Mutating a nanobody against a YdhG-like protein

The target was a YdhG-like domain-containing protein from an unclassified Pedobacter, and the sequence used may represent one domain of it.

Target sequence: MKPVEAYISQFNEPARSMLNEIRSIFFELFPDIEERISYNMPSYRNEKYTLYFAGYKNHIGFYPIGRGIELEDELSDYRAKNAKDTLHFPYNNPLPTELIKKIIMLHLTS

Starting nanobody (VHH) sequence: DVQLQASGGGSVQAGGSLRLSCVASQNISRISIMGWYRQVPGSQRERVALIYKTVTFYAGSVEGRFTISRDNAKNSIYLQMNNLKPEDSAVYYCRAFRRKSYWGQGTQVTVSS

Predicted structure:
Amino acid sequence: MKPVEAYISQFNEPARSMLNEIRSIFFELFPDIEERISYNMPSYRNEKYTLYFAGYKNHIGFYPIGRGIELEDELSDYRAKNAKDTLHFPYNNPLPTELIKKIIMLHLTS
Amino acid sequence: DVQLQASGGGSVQAGGSLRLSCVASQNISRISIMGWYRQVPGSQRERVALIYKTVTFYAGSVEGRFTISRDNAKNSIYLQMNNLKPEDSAVYYCRAFRRKSYWGQGTQVTVSS
């Protein structure tokens, strides 16, 4: 079992399915991307940039997504109020899958 | 490793059109994301357009005027540039994303007012 699979397996639904969906997007867009556990959470990196996500009590955290990305109007509802460069995806809402694809693509192709 | 060769640049009057081409040395059907970037001297390269399968992304400054397309049979991507403006003048580069980025050599686009 890969480390990220083991990490995700510790969560109950709907978190487990949502975390797996985000993971699958990374490999769909970047089949050769480096996947590892870093800072006790899934991480995905290329030569310049790294993205992380993690499951929390009520949401998935996703970071770092700085201000000024071309998607800011779409991101405003997901910006964490008290954490820098952090997006929250609450478990009680549908995962915005198409937006997440755009975020990953734009961040890792900067 | 992927080698990319960009072409199709030139000089054009404002309002004109150009079509850029980028040919890859390898089968691009196995490359998920490709794109066009541009650079003005003294600035960083900026993302102009990306293509992933049939999904496309454009910089706001070019949306509605530029179209990226992909032809896997010809191992090529294209950038159709319509209604060109002087601020579109730059060196244009194609880019492919695998384990790392691969860049084509640039092709100059010059738009006169």

The site comprised a helix end and adjoining loop, from Glu28 to Asp32, and the target's C-terminal stretch, from Glu98 to Ser110. Hydrophobic Leu29, Phe30, Met105 and Leu106 lay there among charged and polar neighbors. Residues are numbered sequentially along each chain, without an antibody numbering scheme. All structures and binding effects were model predictions, and experiments might show otherwise. Each step mutated the parent, meaning the best nanobody up to that point.

The first step made Ile33Val in CDR1, where isoleucine packed against the target's Leu29, Phe30 and Met105. The mutation was predicted to be neutral, and the parent was kept. Valine reached the same three residues, suggesting that the extra carbon of isoleucine added little.

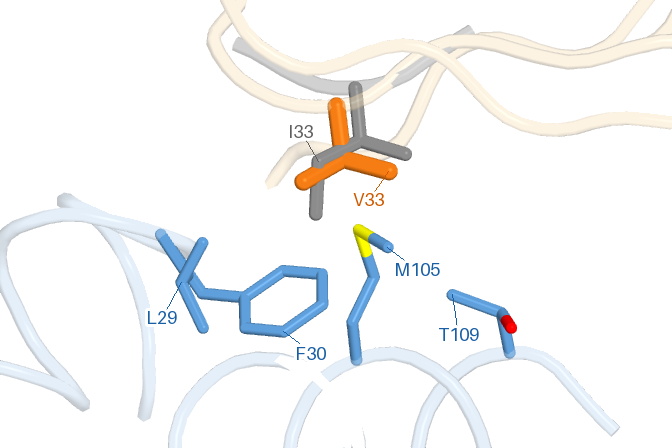
Ile33Val beside target Leu29, Phe30, Met105 and Thr109, with the old side chain in gray, the new one in orange and target residues in blue. Only one of the repeated predictions is pictured each time, with dashes for its possible hydrogen bonds; some don't hold up in repeat predictions, and the text doesn't count them.

Step 2 combined Ala59Met in CDR2 with Lys100Arg in CDR3. The old residues only grazed the target's Glu70 and Glu47, respectively. Predicted binding was essentially unchanged, so neither mutation was retained. Met59 found no steady partner and Arg100 stayed marginal. The nanobody's framework Arg47 lost a hydrogen bond to the backbone of target Thr109, at no evident cost.

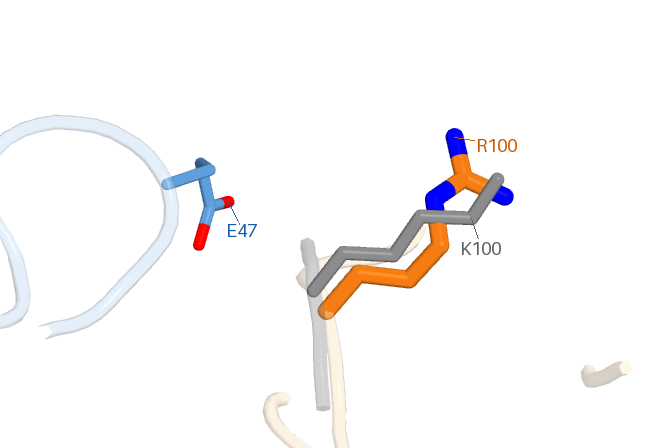
Lys100Arg with target Glu47.

In step 3, Arg98Leu replaced a CDR3 residue that formed a salt bridge with target Asp32. The modelled interface neither improved nor deteriorated, and the parent stood. Leucine made no lasting contact, so the bridge appeared dispensable, as ion pairs exposed to water often are.

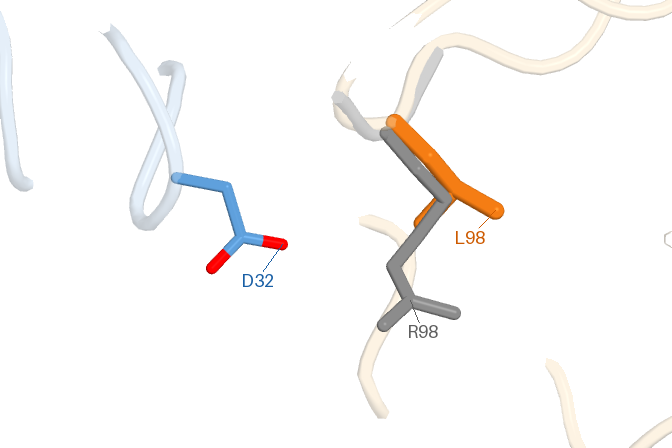
Arg98Leu with target Asp32.

Step 4 paired Val55Met, at a CDR2 position without steady contact, with Arg98Gly, which removed the same salt bridge. Predicted binding was stronger, and this design became the parent. Met55 brushed target Met105 and Gly98 brushed Asp32, while the nanobody's Arg47 lost its bond to the Thr109 backbone. These contacts hardly explained the gain. Methionine's reach or glycine's flexibility may have helped, but neither mutation was tested alone.

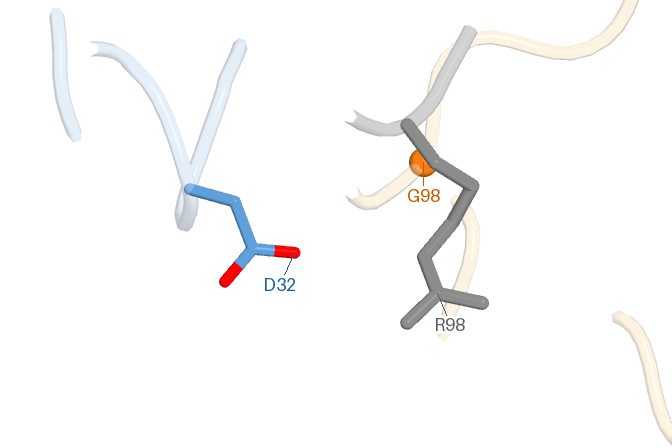
Arg98Gly with target Asp32.

Step 5 introduced Ile33Val together with Phe57Leu in CDR2. Ile33 lay against the target's Leu29, Phe30 and Met105, and in this parent Phe57 rested on Glu70 and Leu106. The modelled interface improved, and both mutations were carried forward. Val33 kept its partners, while Leu57 packed on Lys102, Met105 and Leu106. Elsewhere on the nanobody, Ser32 gained contact with Leu29, Tyr52 with Met105, and Arg47 recovered its bond to the Thr109 backbone. The earlier neutrality of Ile33Val hinted that leucine's fit against the helix mattered more, although the two could have acted together.

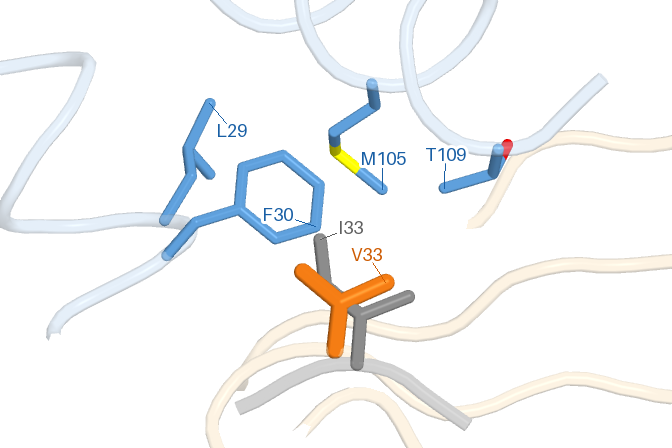
Ile33Val with target Leu29, Phe30, Met105 and Thr109.

In step 6, Phe97Tyr added a hydroxyl to a CDR3 ring that packed on the target's Phe30 and Thr109. The variant was inferior by the score and was discarded. Tyrosine preserved both contacts and even added a hydrogen bond to the Thr109 backbone. That bond may not have repaid the cost of taking a polar group out of water.

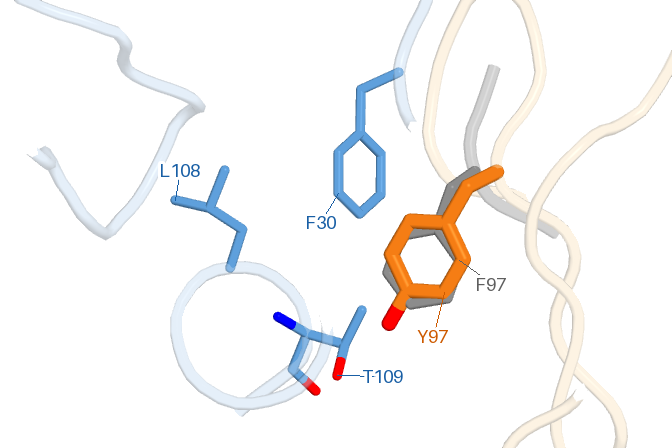
Phe97Tyr with target Phe30, Leu108 and Thr109.

Step 7 made Leu50Tyr in CDR2 and Arg99Gln in CDR3. Leu50 sat on the target's Met105 and Thr109, while Arg99 packed on Asp32 and bonded to it through the backbone. Predicted binding was much weaker, and the parent was kept. Tyr50 hydrogen-bonded to Thr109 but lost Met105, and the nanobody's Arg47 lost both its bonds to Thr109. Gln99 kept only the backbone bond. The large ring may have disturbed a closely fitted region, though the pairing left the cause uncertain.

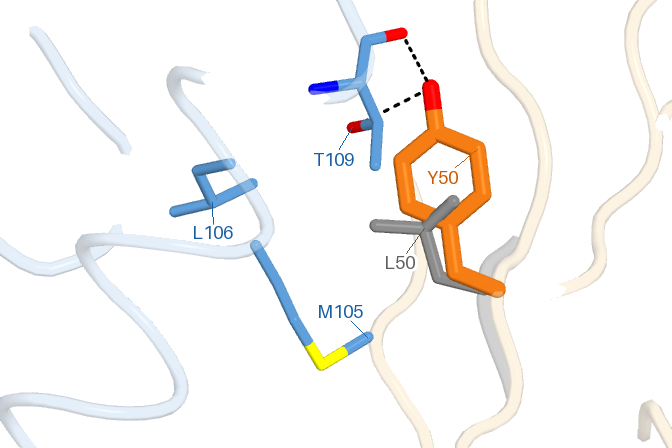
Leu50Tyr with target Met105, Leu106 and Thr109.

Met55Leu and Arg99Tyr followed in step 8. Methionine had settled against target Lys101, and arginine against Asp32. Together the mutations were predicted to be neutral, and they were not adopted. Leu55 packed on Lys102 and Met105 instead, and Tyr99 only skimmed Asp32, Glu34, Asn46 and Glu47. Both positions seemed to allow some variation.

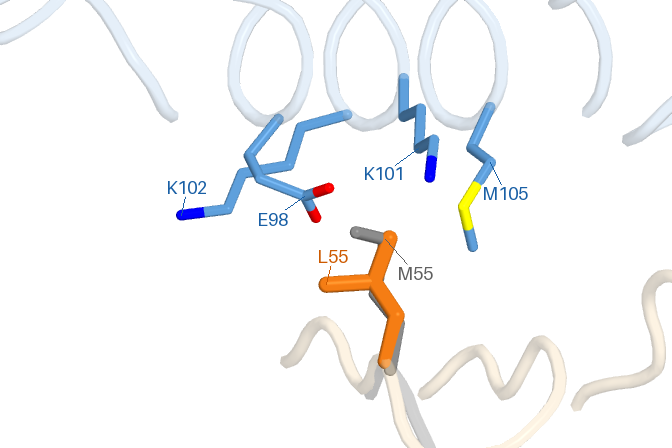
Met55Leu with target Glu98, Lys101, Lys102 and Met105.

Step 9 joined Phe97Gln, at the ring touching the target's Phe30 and Thr109, to Gly98Glu, at a residue that scarcely reached Asp32. The modelled interface deteriorated sharply, leaving the parent in place. Gln97 retained both partners, and Glu98 lightly touched Phe30 and Asp32. An amide was probably a poor substitute for a hydrophobic ring, and a carboxylate near Asp32 may have added repulsion.

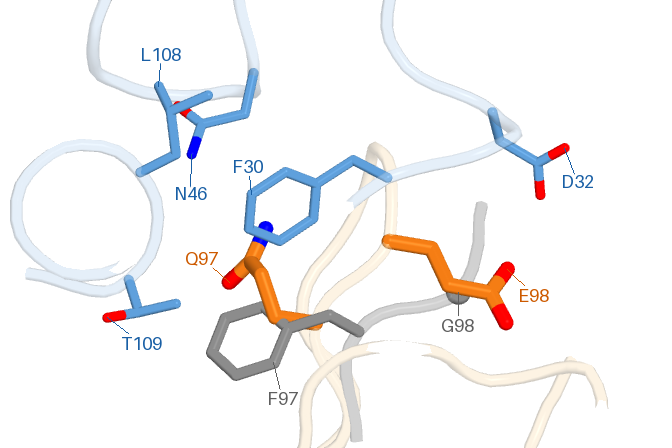
Phe97Gln and Gly98Glu with target Phe30, Asp32, Asn46, Leu108 and Thr109.

Step 10 tested Gly98Ala and Arg99Gln, at the two residues facing target Asp32, the first loosely and the second through packing and a backbone bond. The variant was comparable by the score and was set aside. Both new residues merely grazed Asp32, again suggesting that close contact there mattered little. Tolerance of Gln99 also made Tyr50 the likelier cause of the loss in step 7.

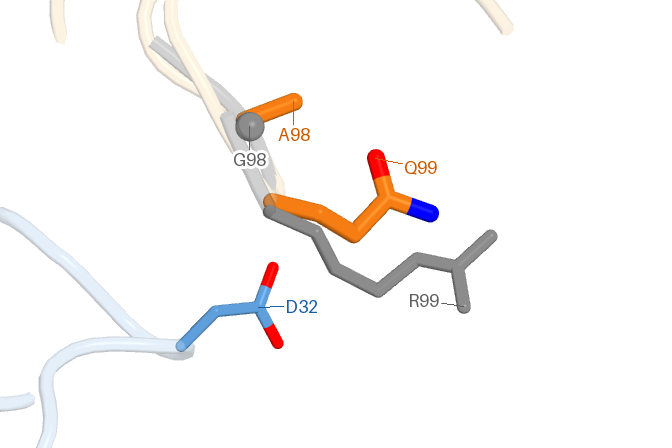
Gly98Ala and Arg99Gln with target Asp32.

In step 11, Phe97Leu altered the contact with the target's Phe30 and Thr109, and Arg99Lys the contact with Asp32. The pair was predicted to be deleterious and was dropped. Leu97 still touched both partners, whereas Lys99 almost lost Asp32. Since position 99 had tolerated other changes, the smaller, nonaromatic surface of leucine was the more plausible cause.

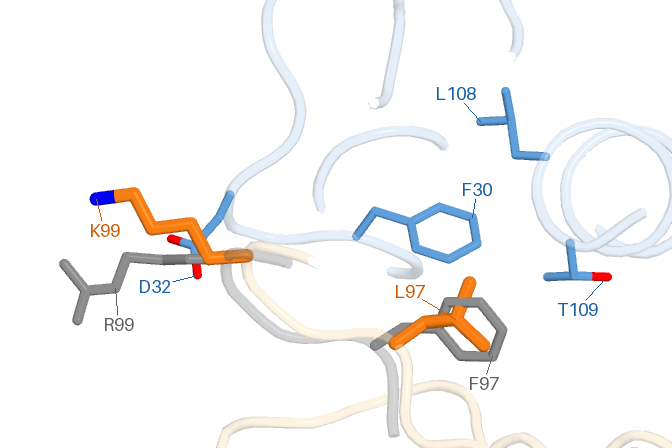
Phe97Leu and Arg99Lys with target Phe30, Asp32, Leu108 and Thr109.

Step 12 made the single mutation Leu50Asp, at the side chain resting on the target's Met105 and Thr109. Predicted binding became far weaker, and leucine stayed. Aspartate hydrogen-bonded to Thr109 but gave up Met105, while the nanobody's Arg47 lost its packing on Leu106 and its bond to the Thr109 backbone. A charge in place of hydrophobic packing was probably too costly for one hydrogen bond to offset.

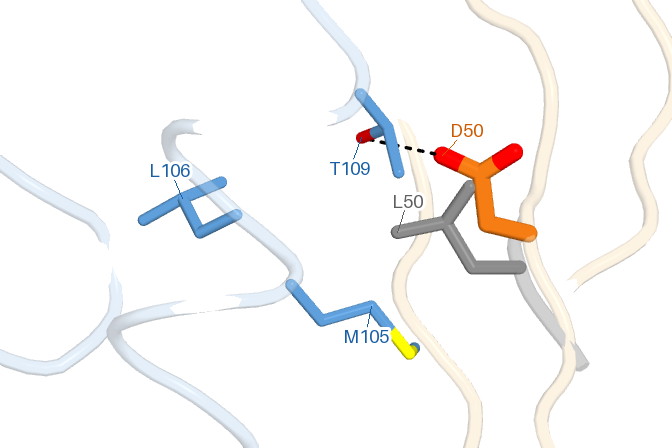
Leu50Asp with target Met105, Leu106 and Thr109.

Step 13 combined Tyr52Arg in CDR2 with Arg99Asn. The tyrosine hydrogen-bonded to target Glu28 and packed on Glu28, Leu29 and Met105, while Arg99 contacted Asp32. The result was markedly inferior by the score and was not kept. Arg52 bonded to the Glu28 backbone and touched Met105, but both it and the nanobody's Val33 lost Leu29. Asn99 preserved the Asp32 contacts, so suspicion fell on the missing ring, which new contacts from the nanobody's Ser32 and Met55 apparently could not replace.

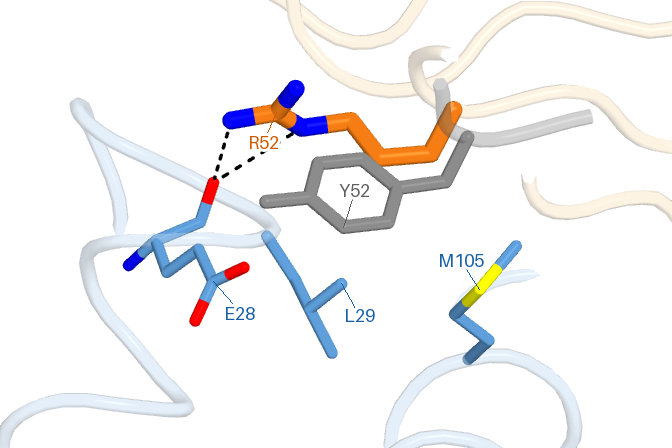
Tyr52Arg with target Glu28, Leu29 and Met105.

In step 14, Ala59Tyr enlarged a residue that had only brushed target Glu70. The modelled interface deteriorated, so alanine remained. Tyrosine packed on Glu70 and Leu106, and the nanobody's Arg47 lost its bond to the Thr109 backbone. That bond had been lost harmlessly before, so the contacts gave no clear explanation.

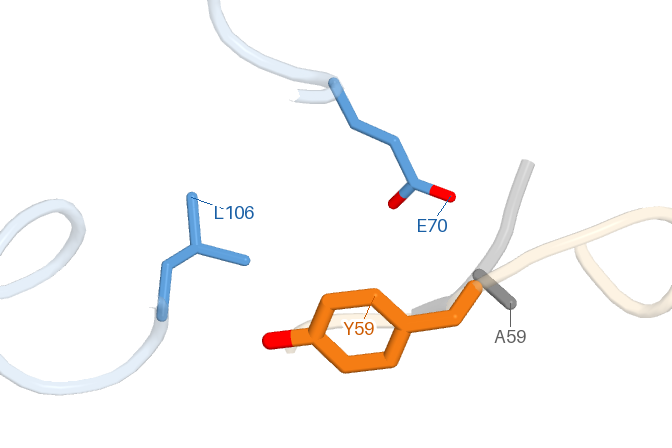
Ala59Tyr with target Glu70 and Leu106.

Step 15 made Phe97Glu, exchanging the ring on the target's Phe30 and Thr109 for an acid. Predicted binding was weaker, and the parent was retained. Glutamate touched only Phe30, and the nanobody's Arg47 lost a hydrogen bond to Thr109. Like the earlier variants, this suggested a position suited to a wholly nonpolar ring.

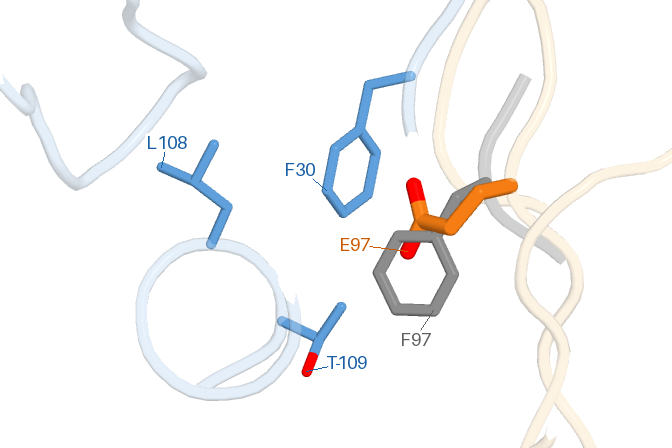
Phe97Glu with target Phe30, Leu108 and Thr109.

Step 16 paired Leu50Phe with Tyr52Met. The leucine had touched the target's Met105 and Thr109, and the tyrosine Glu28, Leu29 and Met105. The combination was predicted to be strongly deleterious and was abandoned. Phe50 kept both partners, but Met52 lost Glu28, and the nanobody's Arg47 traded its hydrogen bonds to Thr109 for one to Ser110. Either bulk at position 50 or loss of the tyrosine could have been responsible. Hydrophobicity alone did not seem to suffice.

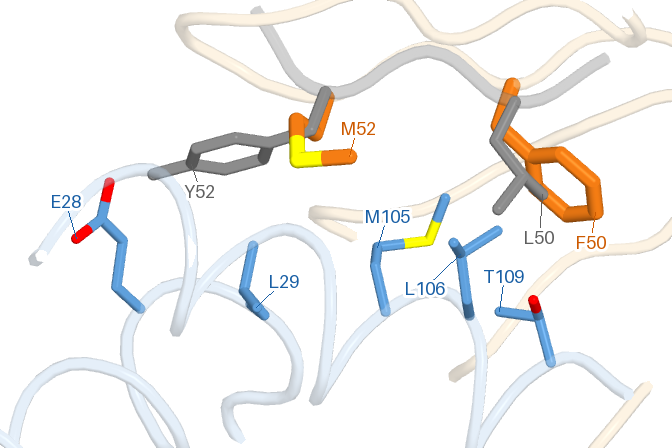
Leu50Phe and Tyr52Met with target Glu28, Leu29, Met105, Leu106 and Thr109.

In step 17, Ser32Pro replaced a CDR1 serine that packed on target Leu29 and hydrogen-bonded to the Glu28 backbone. The variant was superior by the score and became the parent. Proline gave up the hydrogen bond but packed on both Leu29 and Pro31. Its ring probably suited these nonpolar neighbors and may also have stiffened the loop.

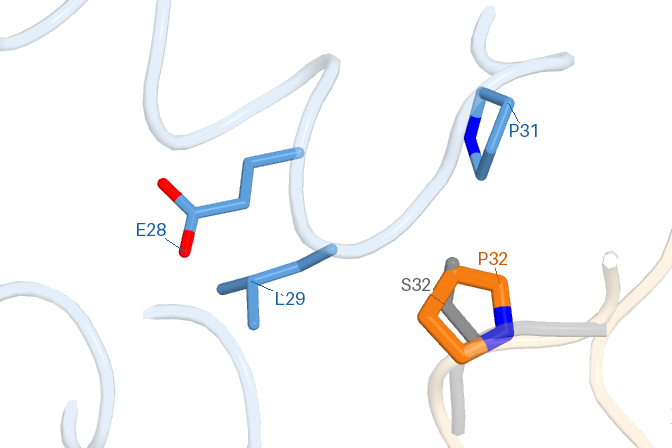
Ser32Pro with target Glu28, Leu29 and Pro31.

Step 18 made Leu50Arg and Phe97Met, changing two residues that met target Thr109, with the leucine also touching Met105 and the phenylalanine Phe30. Predicted binding was very much weaker, and the parent stood. The nanobody could not be placed reliably, so no new contacts could be assigned. The loss was consistent with the earlier sensitivity of both positions.

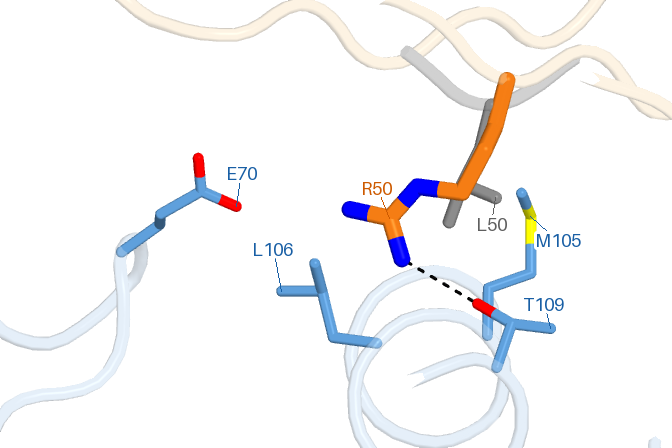
Leu50Arg with target Glu70, Met105, Leu106 and Thr109.

Step 19 combined Gly98Ala and Lys100Arg, at residues in only faint contact with the target's Asp32 and Glu47, respectively. The modelled interface was about as good as before, and neither mutation was kept. Both contacts stayed faint, as might be expected of conservative changes at an edge.

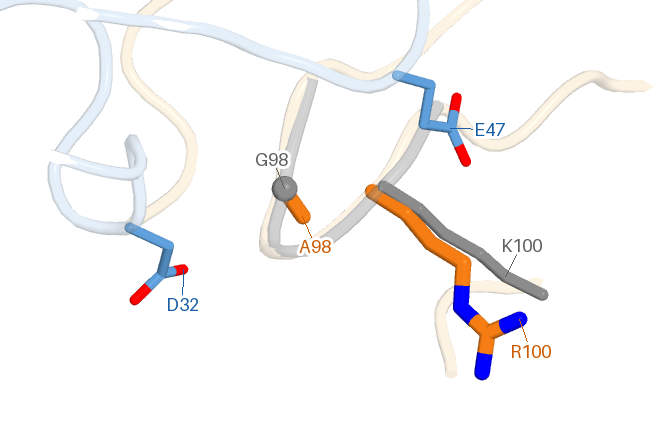
Gly98Ala and Lys100Arg with target Asp32 and Glu47.

The best design was therefore that of step 17, carrying Ser32Pro, Ile33Val, Val55Met, Phe57Leu and Arg98Gly. Its predicted binding was much stronger than that of the starting nanobody, and its interface was modelled with confidence.

Final sequence: DVQLQASGGGSVQAGGSLRLSCVASQNISRIPVMGWYRQVPGSQRERVALIYKTMTLYAGSVEGRFTISRDNAKNSIYLQMNNLKPEDSAVYYCRAFGRKSYWGQGTQVTVSS

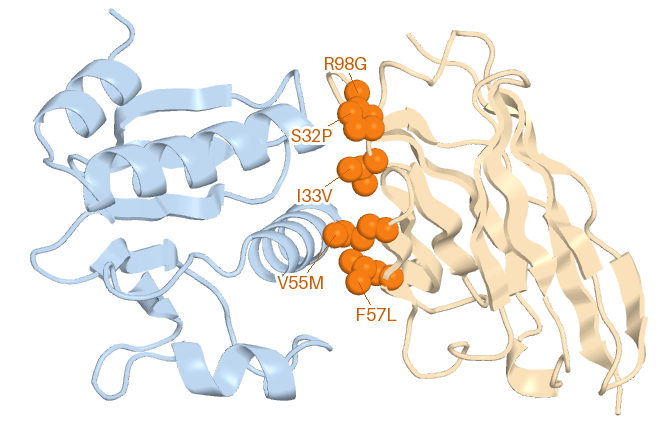
The final complex, with the target in pale blue, the nanobody in pale orange and side chains that differ from the start as orange spheres.

For this target, the predictions favored closely fitted nonpolar side chains over Leu29, Phe30, Met105 and Thr109. On the nanobody, that meant leucine at 50, phenylalanine at 97 and, on the evidence of paired mutations, tyrosine at 52, which also bonded to target Glu28. Proline at 32 extended the packing to target Pro31, valine or isoleucine served at 33, and Met55 and Leu57, each gained as part of a pair, lay along the C-terminal helix. The nanobody's Tyr37, Arg47 and Arg95 supplied hydrogen bonds around target Thr109, but were never varied.

Nanobody positions 98 to 100 were more permissive and needed no salt bridge to target Asp32. The predictions disfavored charge or large rings at 50, every replacement tried at 52 and 97, tyrosine at 59, and possibly an acid at 98. At positions 50 and 97, a new hydrogen bond never made up for changing the original nonpolar side chain.